# Nanobody substitutions at an interface with bacterial TsaB

The target is bacterial TsaB, the tRNA (adenosine(37)-N6)-threonylcarbamoyltransferase complex dimerization subunit type 1.

Target sequence: MILTIRTDKPESEIGLFDSHTKVAYQSWYAHRQLAETIHHRISIILEDNNKTLGDISGIVVYKGPGSFTGLRIGMSVANALAYSMDVPIVAQSGADWTGKGIDALQNGQNENSITPEYGSAANITKPRK

Starting nanobody (VHH), numbered sequentially along the chain: EVQLQASGGGLVQAGGSLRLSCAASRSLSSKYVRGWYRQAPGKQRELVASILRSGRKYYPDSVKGRFAISRDNAENTVYLQMNSLKPEDTAVYYCNTFRSSEPEFWGQGTQVTVSS

Predicted complex (target, then binder):
């Protein structure tokens, strides 16, 4: 199973994919509680589909553009999961980010650690140092 | 149509206890009632307790050890036991339900007011 994570907006998304087939999906208004809720949401989507963390073989993360704080939290969670489960992780952007990410994982790509992509100051909250 | 009714709120002195109830409509199994949230005036709604279908529970640090979530499938109800209440716990408390790939539904909240 591939886990997908997107946290560029106050409404966050996660999905479970079997290759290119979406098996499950959740979105929720996470806002200032993203760090607290995302682990809980991942646990729910896995349990509802009779899966465990051990069933995850790779992670796709939405890279941005979007909220720097939200993207950083989502990427931190994804990086920690990829490390602890010893699975590949890739980051993608654009409308077909999940499909592109799954293709990258199937081609053996692994970015090991993801950092956010941010836009101009007029369009996006500036990163914090 | 899914409906959730949160009840059991009220006014309580600091250090006191309350038990909230979340009754699910007949169209919803209580195992899909996912948790309790609260919203204080001027603040964002925040998770305070959750329970998985398996019965595994989660609490944020702000309430851990003071709040306890439980499920009674026979009564189609999820409970929140709140102990050692503080004025900071003053909020409207909500329960929610969702299934994977479906939107969240929220019940009407119940007011909890903790006086010093």
């Amino acid at each position: 199973m591939i886990l997908t994570i997107r946290t560029d907006k106050p409404e966050s998304e996660i999905g479970l994919f079997d290759s290119h087939t979406k098996v499950a999906y959740q979105s929720w208004y996470a806002h200032r509680q993203l760090a607290e809720t995302i682990h809980h949401r991942i646990s729910i989507i896995l349990e509802d589909n009779n899966k465990t963390l051990g069933d995850i073989s790779g992670i796709v993360v939405y890279k941005g553009p979007g909220s720097f704080t939200g993207l950083r939290i989502g990427m931190s969670v994804a990086n920690a999961l990829a490390y602890s489960m010893d699975v590949p992780i890739v980051a993608q952007s654009g409308a077909d980010w999940t499909g592109k990410g799954i293709d990258a994982l199937q081609n053996g790509q692994n970015e090991n650690s993801i950092t956010p992509e941010y836009g101009s100051a007029a369009n996006i909250t500036k990163p914090r140092k | 149509e899914v409906q959730l009714q949160a009840s059991g709120g009220g006014l309580v002195q600091a250090g006191g206890s309350l038990r909230l109830s979340c009754a699910a409509s007949r169209s919803l199994s209580s195992k899909y009632v996912r948790g309790w949230y609260r919203q204080a005036p001027g603040k964002q709604r925040e998770l305070v307790a959750s329970i998985l279908r398996s019965g595994r529970k989660y609490y944020p640090d702000s309430v851990k050890g003071r709040f306890a979530i439980s499920r009674d499938n026979a009564e189609n109800t999820v409970y929140l036991q709140m102990n050692s209440l503080k004025p900071e716990d003053t909020a409207v408390y909500y329960c929610n339900t969702f299934r994977s790939s479906e939107p969240e539904f929220w019940g009407q909240g119940t007011q909890v007011t903790v006086s010093s």

All structures are computed, and each binding outcome is a prediction drawn from a modeled interface rather than a measurement.

## 1. S54T and Y58L

Against the starting nanobody, the initial reference, S54T with Y58L is predicted to be strongly deleterious. In CDR2, binder Ser54 hydrogen-bonds to target Glu47 through both backbone and side chain, while binder Tyr58 only grazes target Glu36. The variant has no reliable bound position. A branched threonine may disturb the Glu47 bonds, but the two effects cannot be separated.

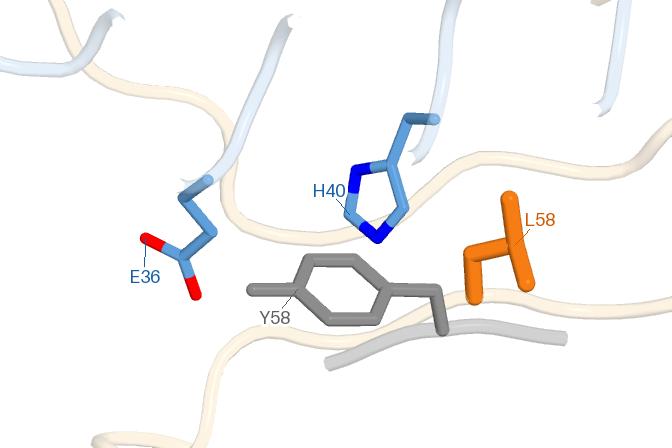
Y58L is shown near target Glu36 and His40, with the old side chain gray, the new one orange and target residues blue. These views use one predicted model apiece and draw its polar contacts as dashes; some don't hold up in repeat predictions, and the text doesn't count them.

## 2. S54N and S101T

Pairing S54N with S101T is predicted to be very harmful. Binder Ser54 bonds to target Glu47, and CDR3 Ser101 pairs backbone to backbone with Tyr25 on a target strand. The variant cannot be placed with confidence, perhaps because one or both sites suit a smaller side chain.

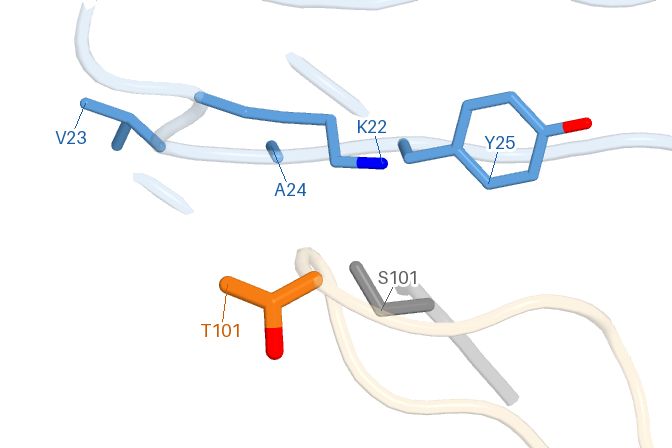
S101T is shown beside target Lys22 through Tyr25.

## 3. R34W and R53L

R34W and R53L together are predicted to be severely damaging. Both binder arginines form salt bridges with Asp48 on a target helix, and Arg34 also rests against target Ile44. Hydrophobic replacements cannot pair with the carboxylate, which may explain why no dependable complex emerges.

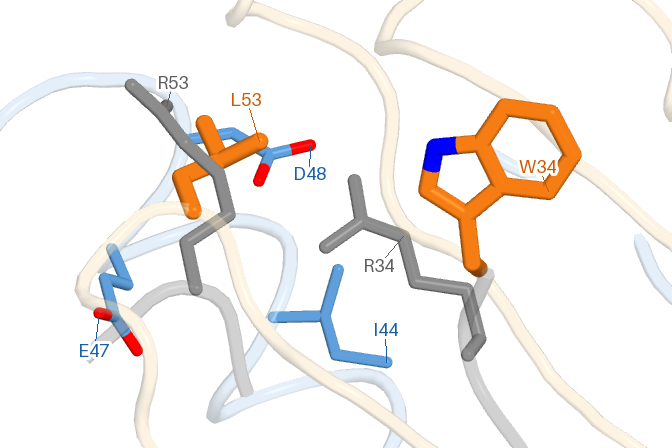
R34W and R53L appear with target Ile44, Glu47 and Asp48.

## 4. R53Y

Alone, R53Y is predicted to be strongly deleterious. Besides its salt bridge to target Asp48, binder Arg53 makes a backbone hydrogen bond to target Glu47. The variant's placement is uncertain, but a neutral, rigid ring plausibly suits this acidic patch less than a flexible cation does.

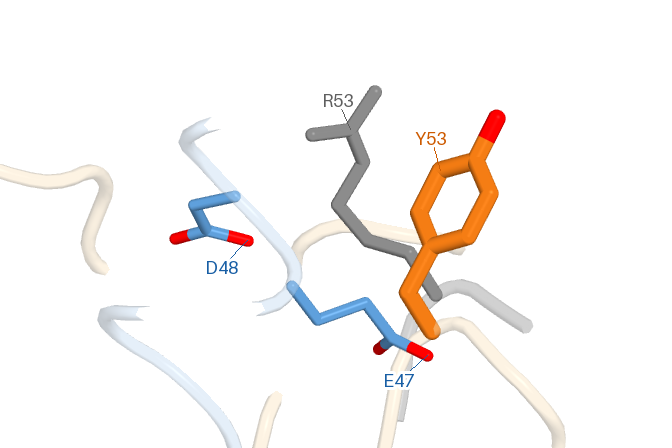
R53Y is drawn with target Glu47 and Asp48.

## 5. S100W

S100W is predicted to be very harmful. The small hydroxyl-bearing Ser100 of CDR3 hydrogen-bonds to target Gln26 and Asp48, linking the strand and the helix. Tryptophan yields no trustworthy pose and is probably too large to reproduce that link.

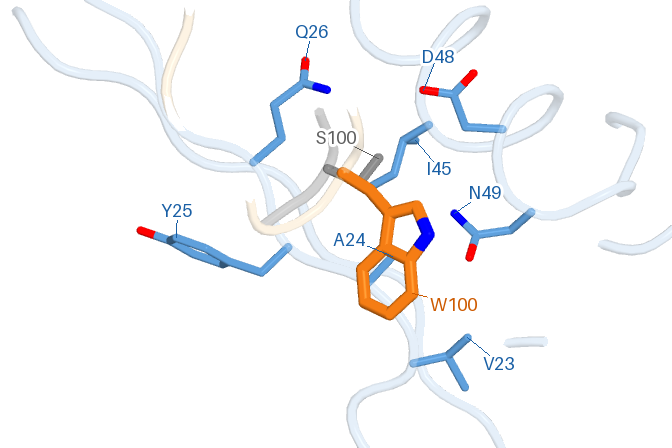
S100W is shown among target residues including Tyr25, Gln26, Ile45 and Asp48.

## 6. R34F and R53M

The combination of R34F and R53M is predicted to be severely damaging. Both binder charges facing target Asp48 are again removed, and the binding mode is unresolved. This second hydrophobic pair suggests that nonpolar bulk is a poor exchange for the two salt bridges.

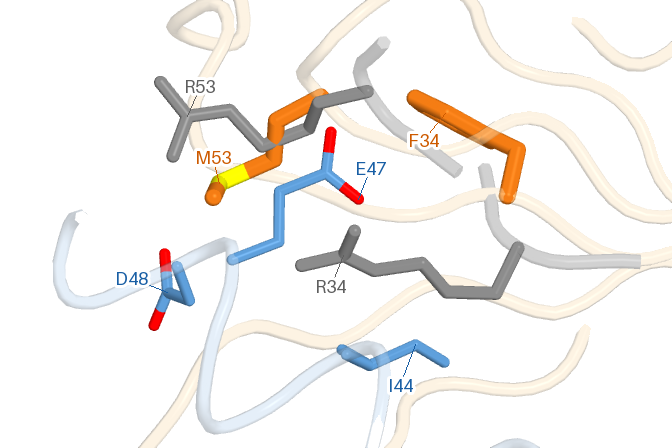
R34F and R53M are drawn with target Ile44, Glu47 and Asp48.

## 7. S100Y

S100Y is predicted to be strongly deleterious. Tyrosine keeps a hydroxyl but holds it much farther from the binder backbone, probably too far to copy the serine's bonds to target Gln26 and Asp48. No reliable complex is available to confirm this.

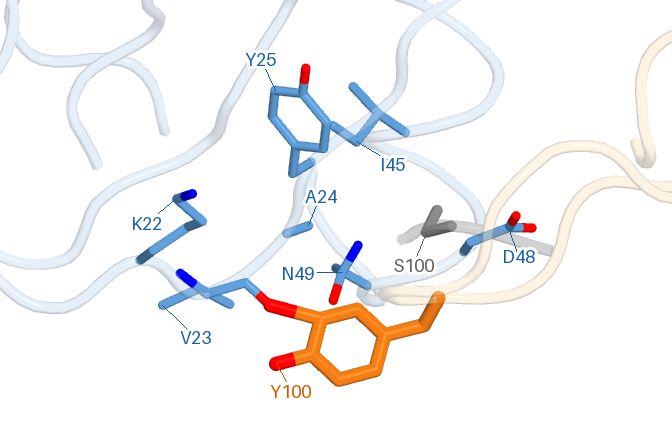
S100Y appears near target Ala24, Tyr25, Ile45 and Asp48.

## 8. Y32N

In CDR1, Y32N is predicted to be harmful. Binder Tyr32 has no persistent contact with the target, and the variant has no well-defined pose, so the contacts do not explain the result.

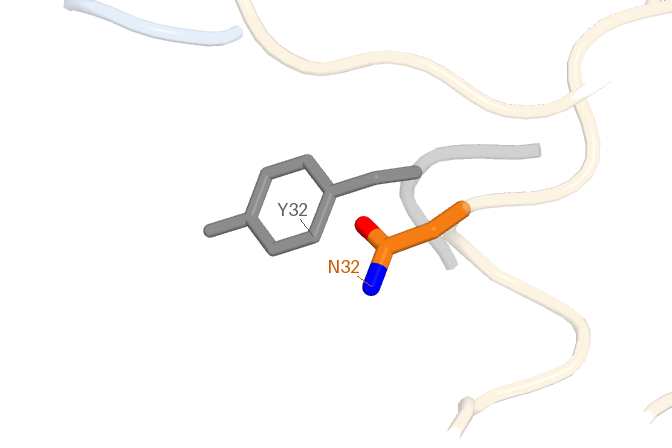
Y32N is shown with no target residue close enough to draw.

## 9. S50R and L52F

S50R with L52F is predicted to be severely damaging. Binder Ser50 lightly brushes target His40, while binder Leu52 lies against Ser43, Ile44 and Glu47 of the target helix. Both substitutions add bulk to CDR2 and either could crowd the helix, although the variant's position is unsettled.

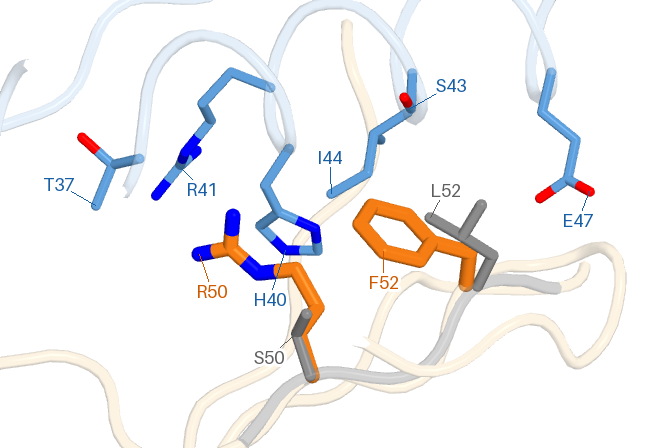
S50R and L52F are overlaid on the reference pose near target His40, Ser43, Ile44 and Glu47.

## 10. S100R

S100R is predicted to be very harmful. Arginine could in principle pair with target Asp48, a partner of the original serine, yet no convincing pose results. Taken with tryptophan and tyrosine, this points to a size limit at binder position 100.

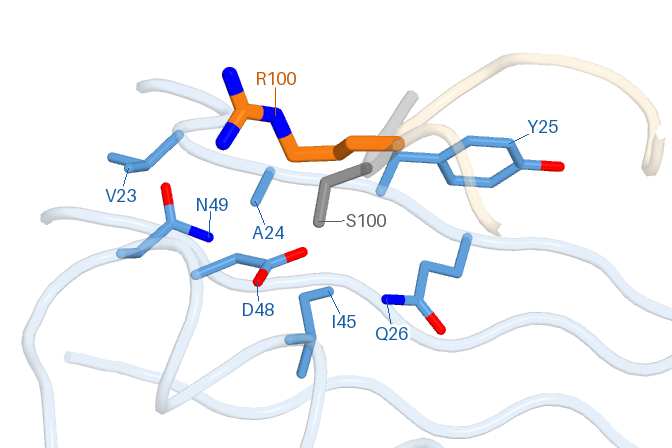
S100R is overlaid on the reference pose near target Tyr25, Gln26 and Asp48.

## 11. L52F and S101P

Together, L52F and S101P are predicted to be strongly deleterious. Phenylalanine may fit poorly where binder Leu52 meets the target helix. Proline restricts the backbone and lacks an amide hydrogen, so it could upset the pairing with target Tyr25. The variant is not reliably placed, and either substitution could be responsible.

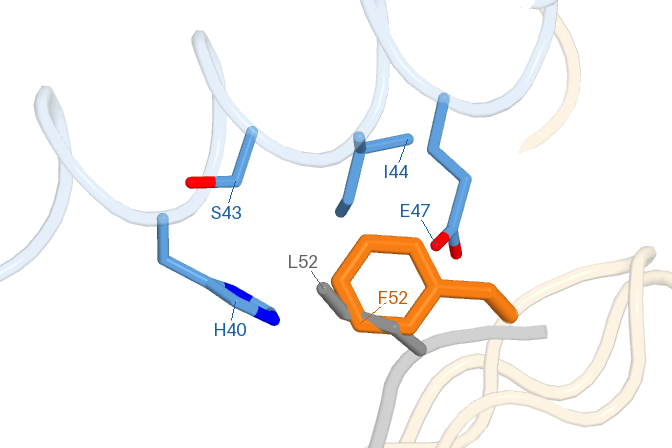
L52F is drawn with target His40, Ser43, Ile44 and Glu47.

## 12. R53K and Y58K

The R53K and Y58K pair is predicted to be damaging. Lysine preserves the binder's charge opposite target Asp48, whereas at position 58 it replaces an aromatic ring that skims target Glu36. The new contacts are uncertain, and this variant does not reveal which change matters.

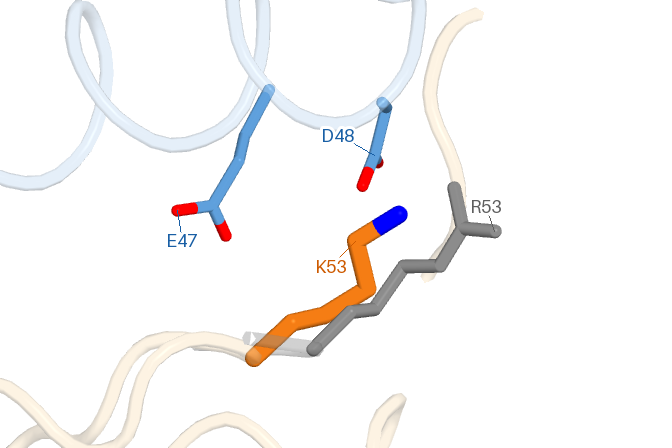
R53K appears beside target Glu47 and Asp48.

## 13. F98W and S101V

F98W with S101V is predicted to be very harmful. Binder Phe98 nestles against target Gln26, Arg41 and Ile44, where a larger indole may not fit. Valine might also disturb the bonds between binder position 101 and target Tyr25. The model finds no dependable arrangement.

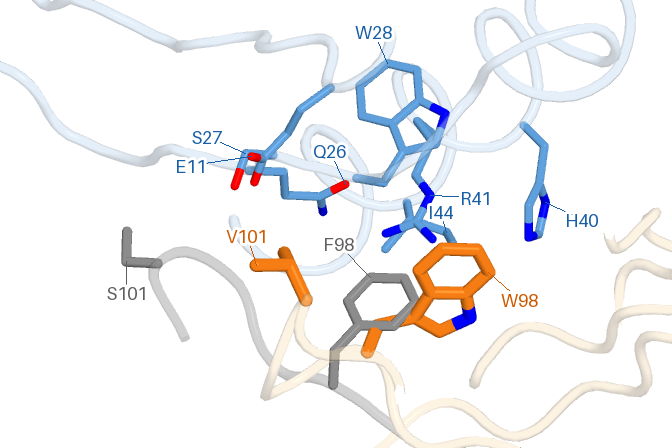
F98W and S101V are overlaid on the reference pose near target Gln26, Trp28, Arg41 and Ile44.

## 14. V33T

V33T is predicted to be beneficial, and this variant becomes the reference. In CDR1, Val33 has no lasting target contact, whereas the similarly sized but more polar Thr33 sits against target Ile44.

Contacts also shift elsewhere. Binder framework Gln44 gains a hydrogen bond to the backbone of target His31 and leans on target Gln33. A backbone hydrogen bond to Gln33 passes from binder Leu47 to binder Arg45. Binder Arg34 loses its salt bridge to target Asp48, and the binder Arg53 backbone loses its bond to target Glu47. The benefit may therefore reflect a reseating of the nanobody as much as the local contact.

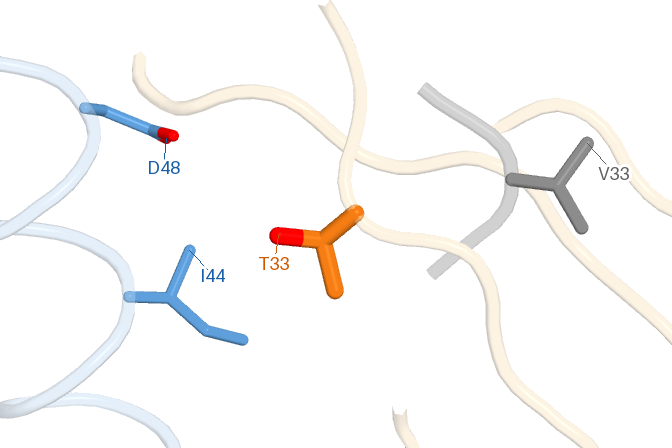
V33T is shown with target Ile44 and Asp48, with the earlier binder overlaid on the variant's pose.

## 15. R53P and S101N

On the V33T background, R53P with S101N is predicted to be severely damaging. In this reference, binder Arg53 hydrogen-bonds to the backbones of target Glu47 and Asp48 and forms a salt bridge with Asp48, none of which a proline side chain can do. Asparagine may additionally perturb the pairing with target Tyr25, but the variant's pose is undetermined.

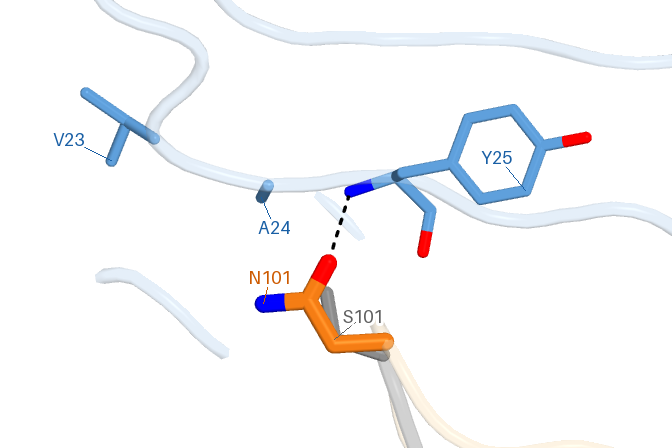
S101N is drawn beside target Val23, Ala24 and Tyr25.

## 16. Y58F and S100T

Y58F and S100T together are predicted to be advantageous, and both join V33T in the reference. Binder Tyr58 had contacted target His40 and hydrogen-bonded to the backbone of target Glu36. Phe58 gives up that bond and rests on target His40 and Ser43. Binder Thr100 retains the serine's hydrogen bonds to target Gln26 and Asp48 and adds packing against Gln26.

Binder Phe98 also gains contact with target Arg41, while binder Ser101 loses its bonds to target Tyr25 and binder Arg53 its bond to the target Asp48 backbone. Closer packing plausibly outweighs these losses, though neither substitution can be credited alone.

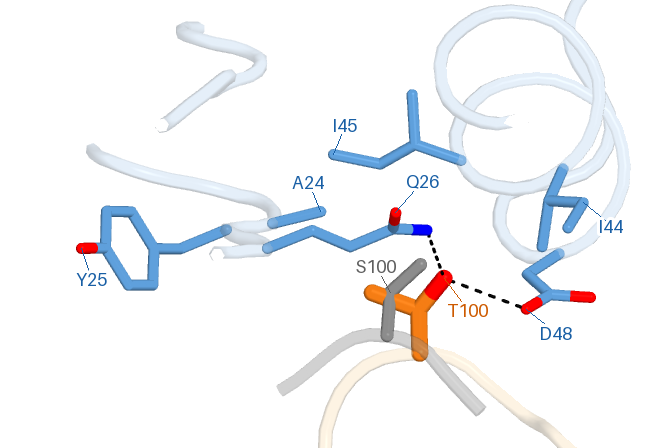
S100T appears among target Tyr25, Gln26, Ile44 and Asp48.

## 17. R53P

By itself, R53P is predicted to be deleterious. Binder Arg53 supplies a salt bridge to target Asp48 and a hydrogen bond to the target Glu47 backbone, whereas Pro53 makes only glancing contact with Glu47. Binder Gln44 and Arg45 also release the target loop at His31 and Gln33. New backbone bonds from binder Leu47 to target Gln33 and binder Asp61 to target Glu36 apparently fail to compensate, and the latter pair brings two negative charges together.

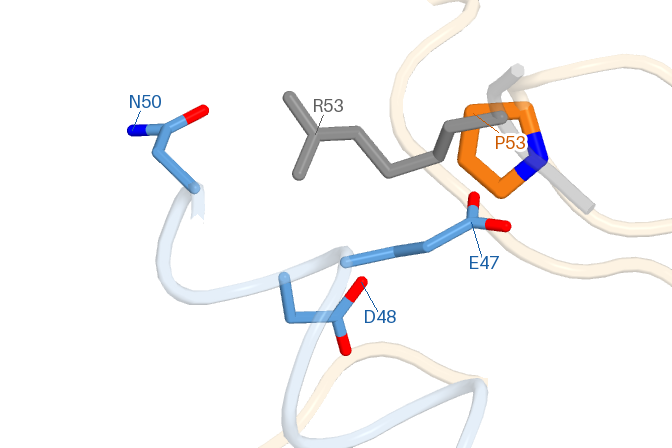
R53P is shown with target Glu47, Asp48 and Asn50.

## 18. R53K

R53K is predicted to be neutral, and the reference keeps arginine. Binder Lys53 retains the bond to the target Glu47 backbone and trades the target Asp48 salt bridge for a hydrogen bond to target Asn50. Binder Phe98 loses contact with target Arg41. A long, cationic hydrogen-bond donor thus seems sufficient at position 53. This casts suspicion on Y58K in variant 12, although the backgrounds differ.

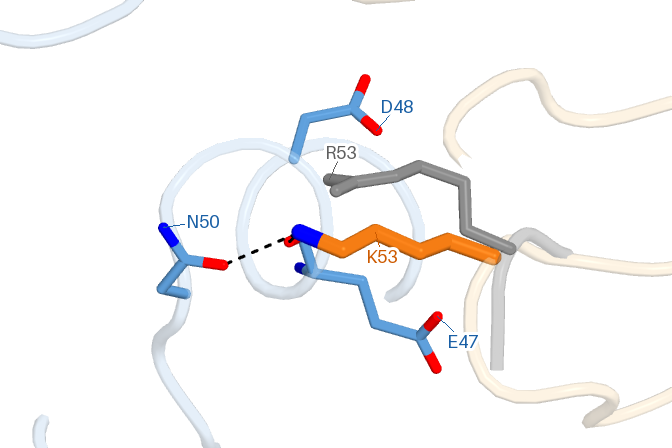
R53K is drawn with target Glu47, Asp48 and Asn50.

## Final design and target preferences

The best design is variant 16, carrying V33T, Y58F and S100T. Together these are predicted to be strongly beneficial relative to the start, with moderate confidence in the modeled interface.

Final sequence: EVQLQASGGGLVQAGGSLRLSCAASRSLSSKYTRGWYRQAPGKQRELVASILRSGRKFYPDSVKGRFAISRDNAENTVYLQMNSLKPEDTAVYYCNTFRTSEPEFWGQGTQVTVSS

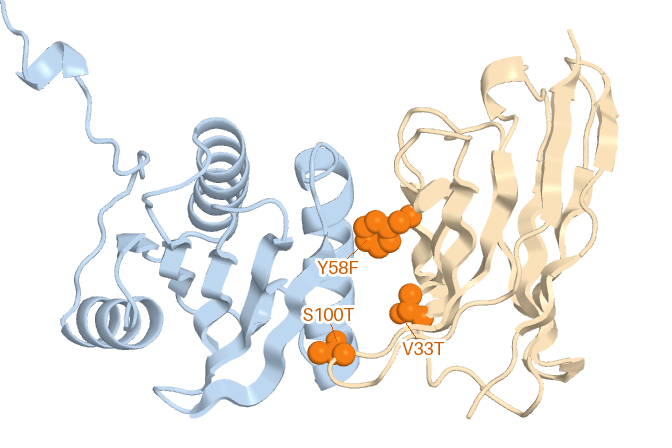
The final complex is shown with the target pale blue, the binder pale orange and side chains that differ from the start as orange spheres.

The predictions favor a binder that covers the target helix from His40 to Asp48 with closely fitting side chains. Binder Thr33, Leu52 and Phe98 gather around target Ile44, and an aromatic ring at binder position 58 lies on target His40 and Ser43. The helix's acidic end favors arginine or lysine at binder position 53, with serine retained at 54. Binder position 100 suits a small hydroxyl residue, serine or threonine, that bridges target Gln26 and Asp48. Framework Gln44 and Arg45 extend the interface to the target loop at His31 and Gln33.

The predictions disfavor large residues at binder position 100, tyrosine or proline at 53, hydrophobic replacement of both Arg34 and Arg53, and asparagine at 32. Extra bulk at binder positions 50, 52, 54 and 98 and replacements of Ser101 also warrant caution, although that evidence comes only from paired substitutions.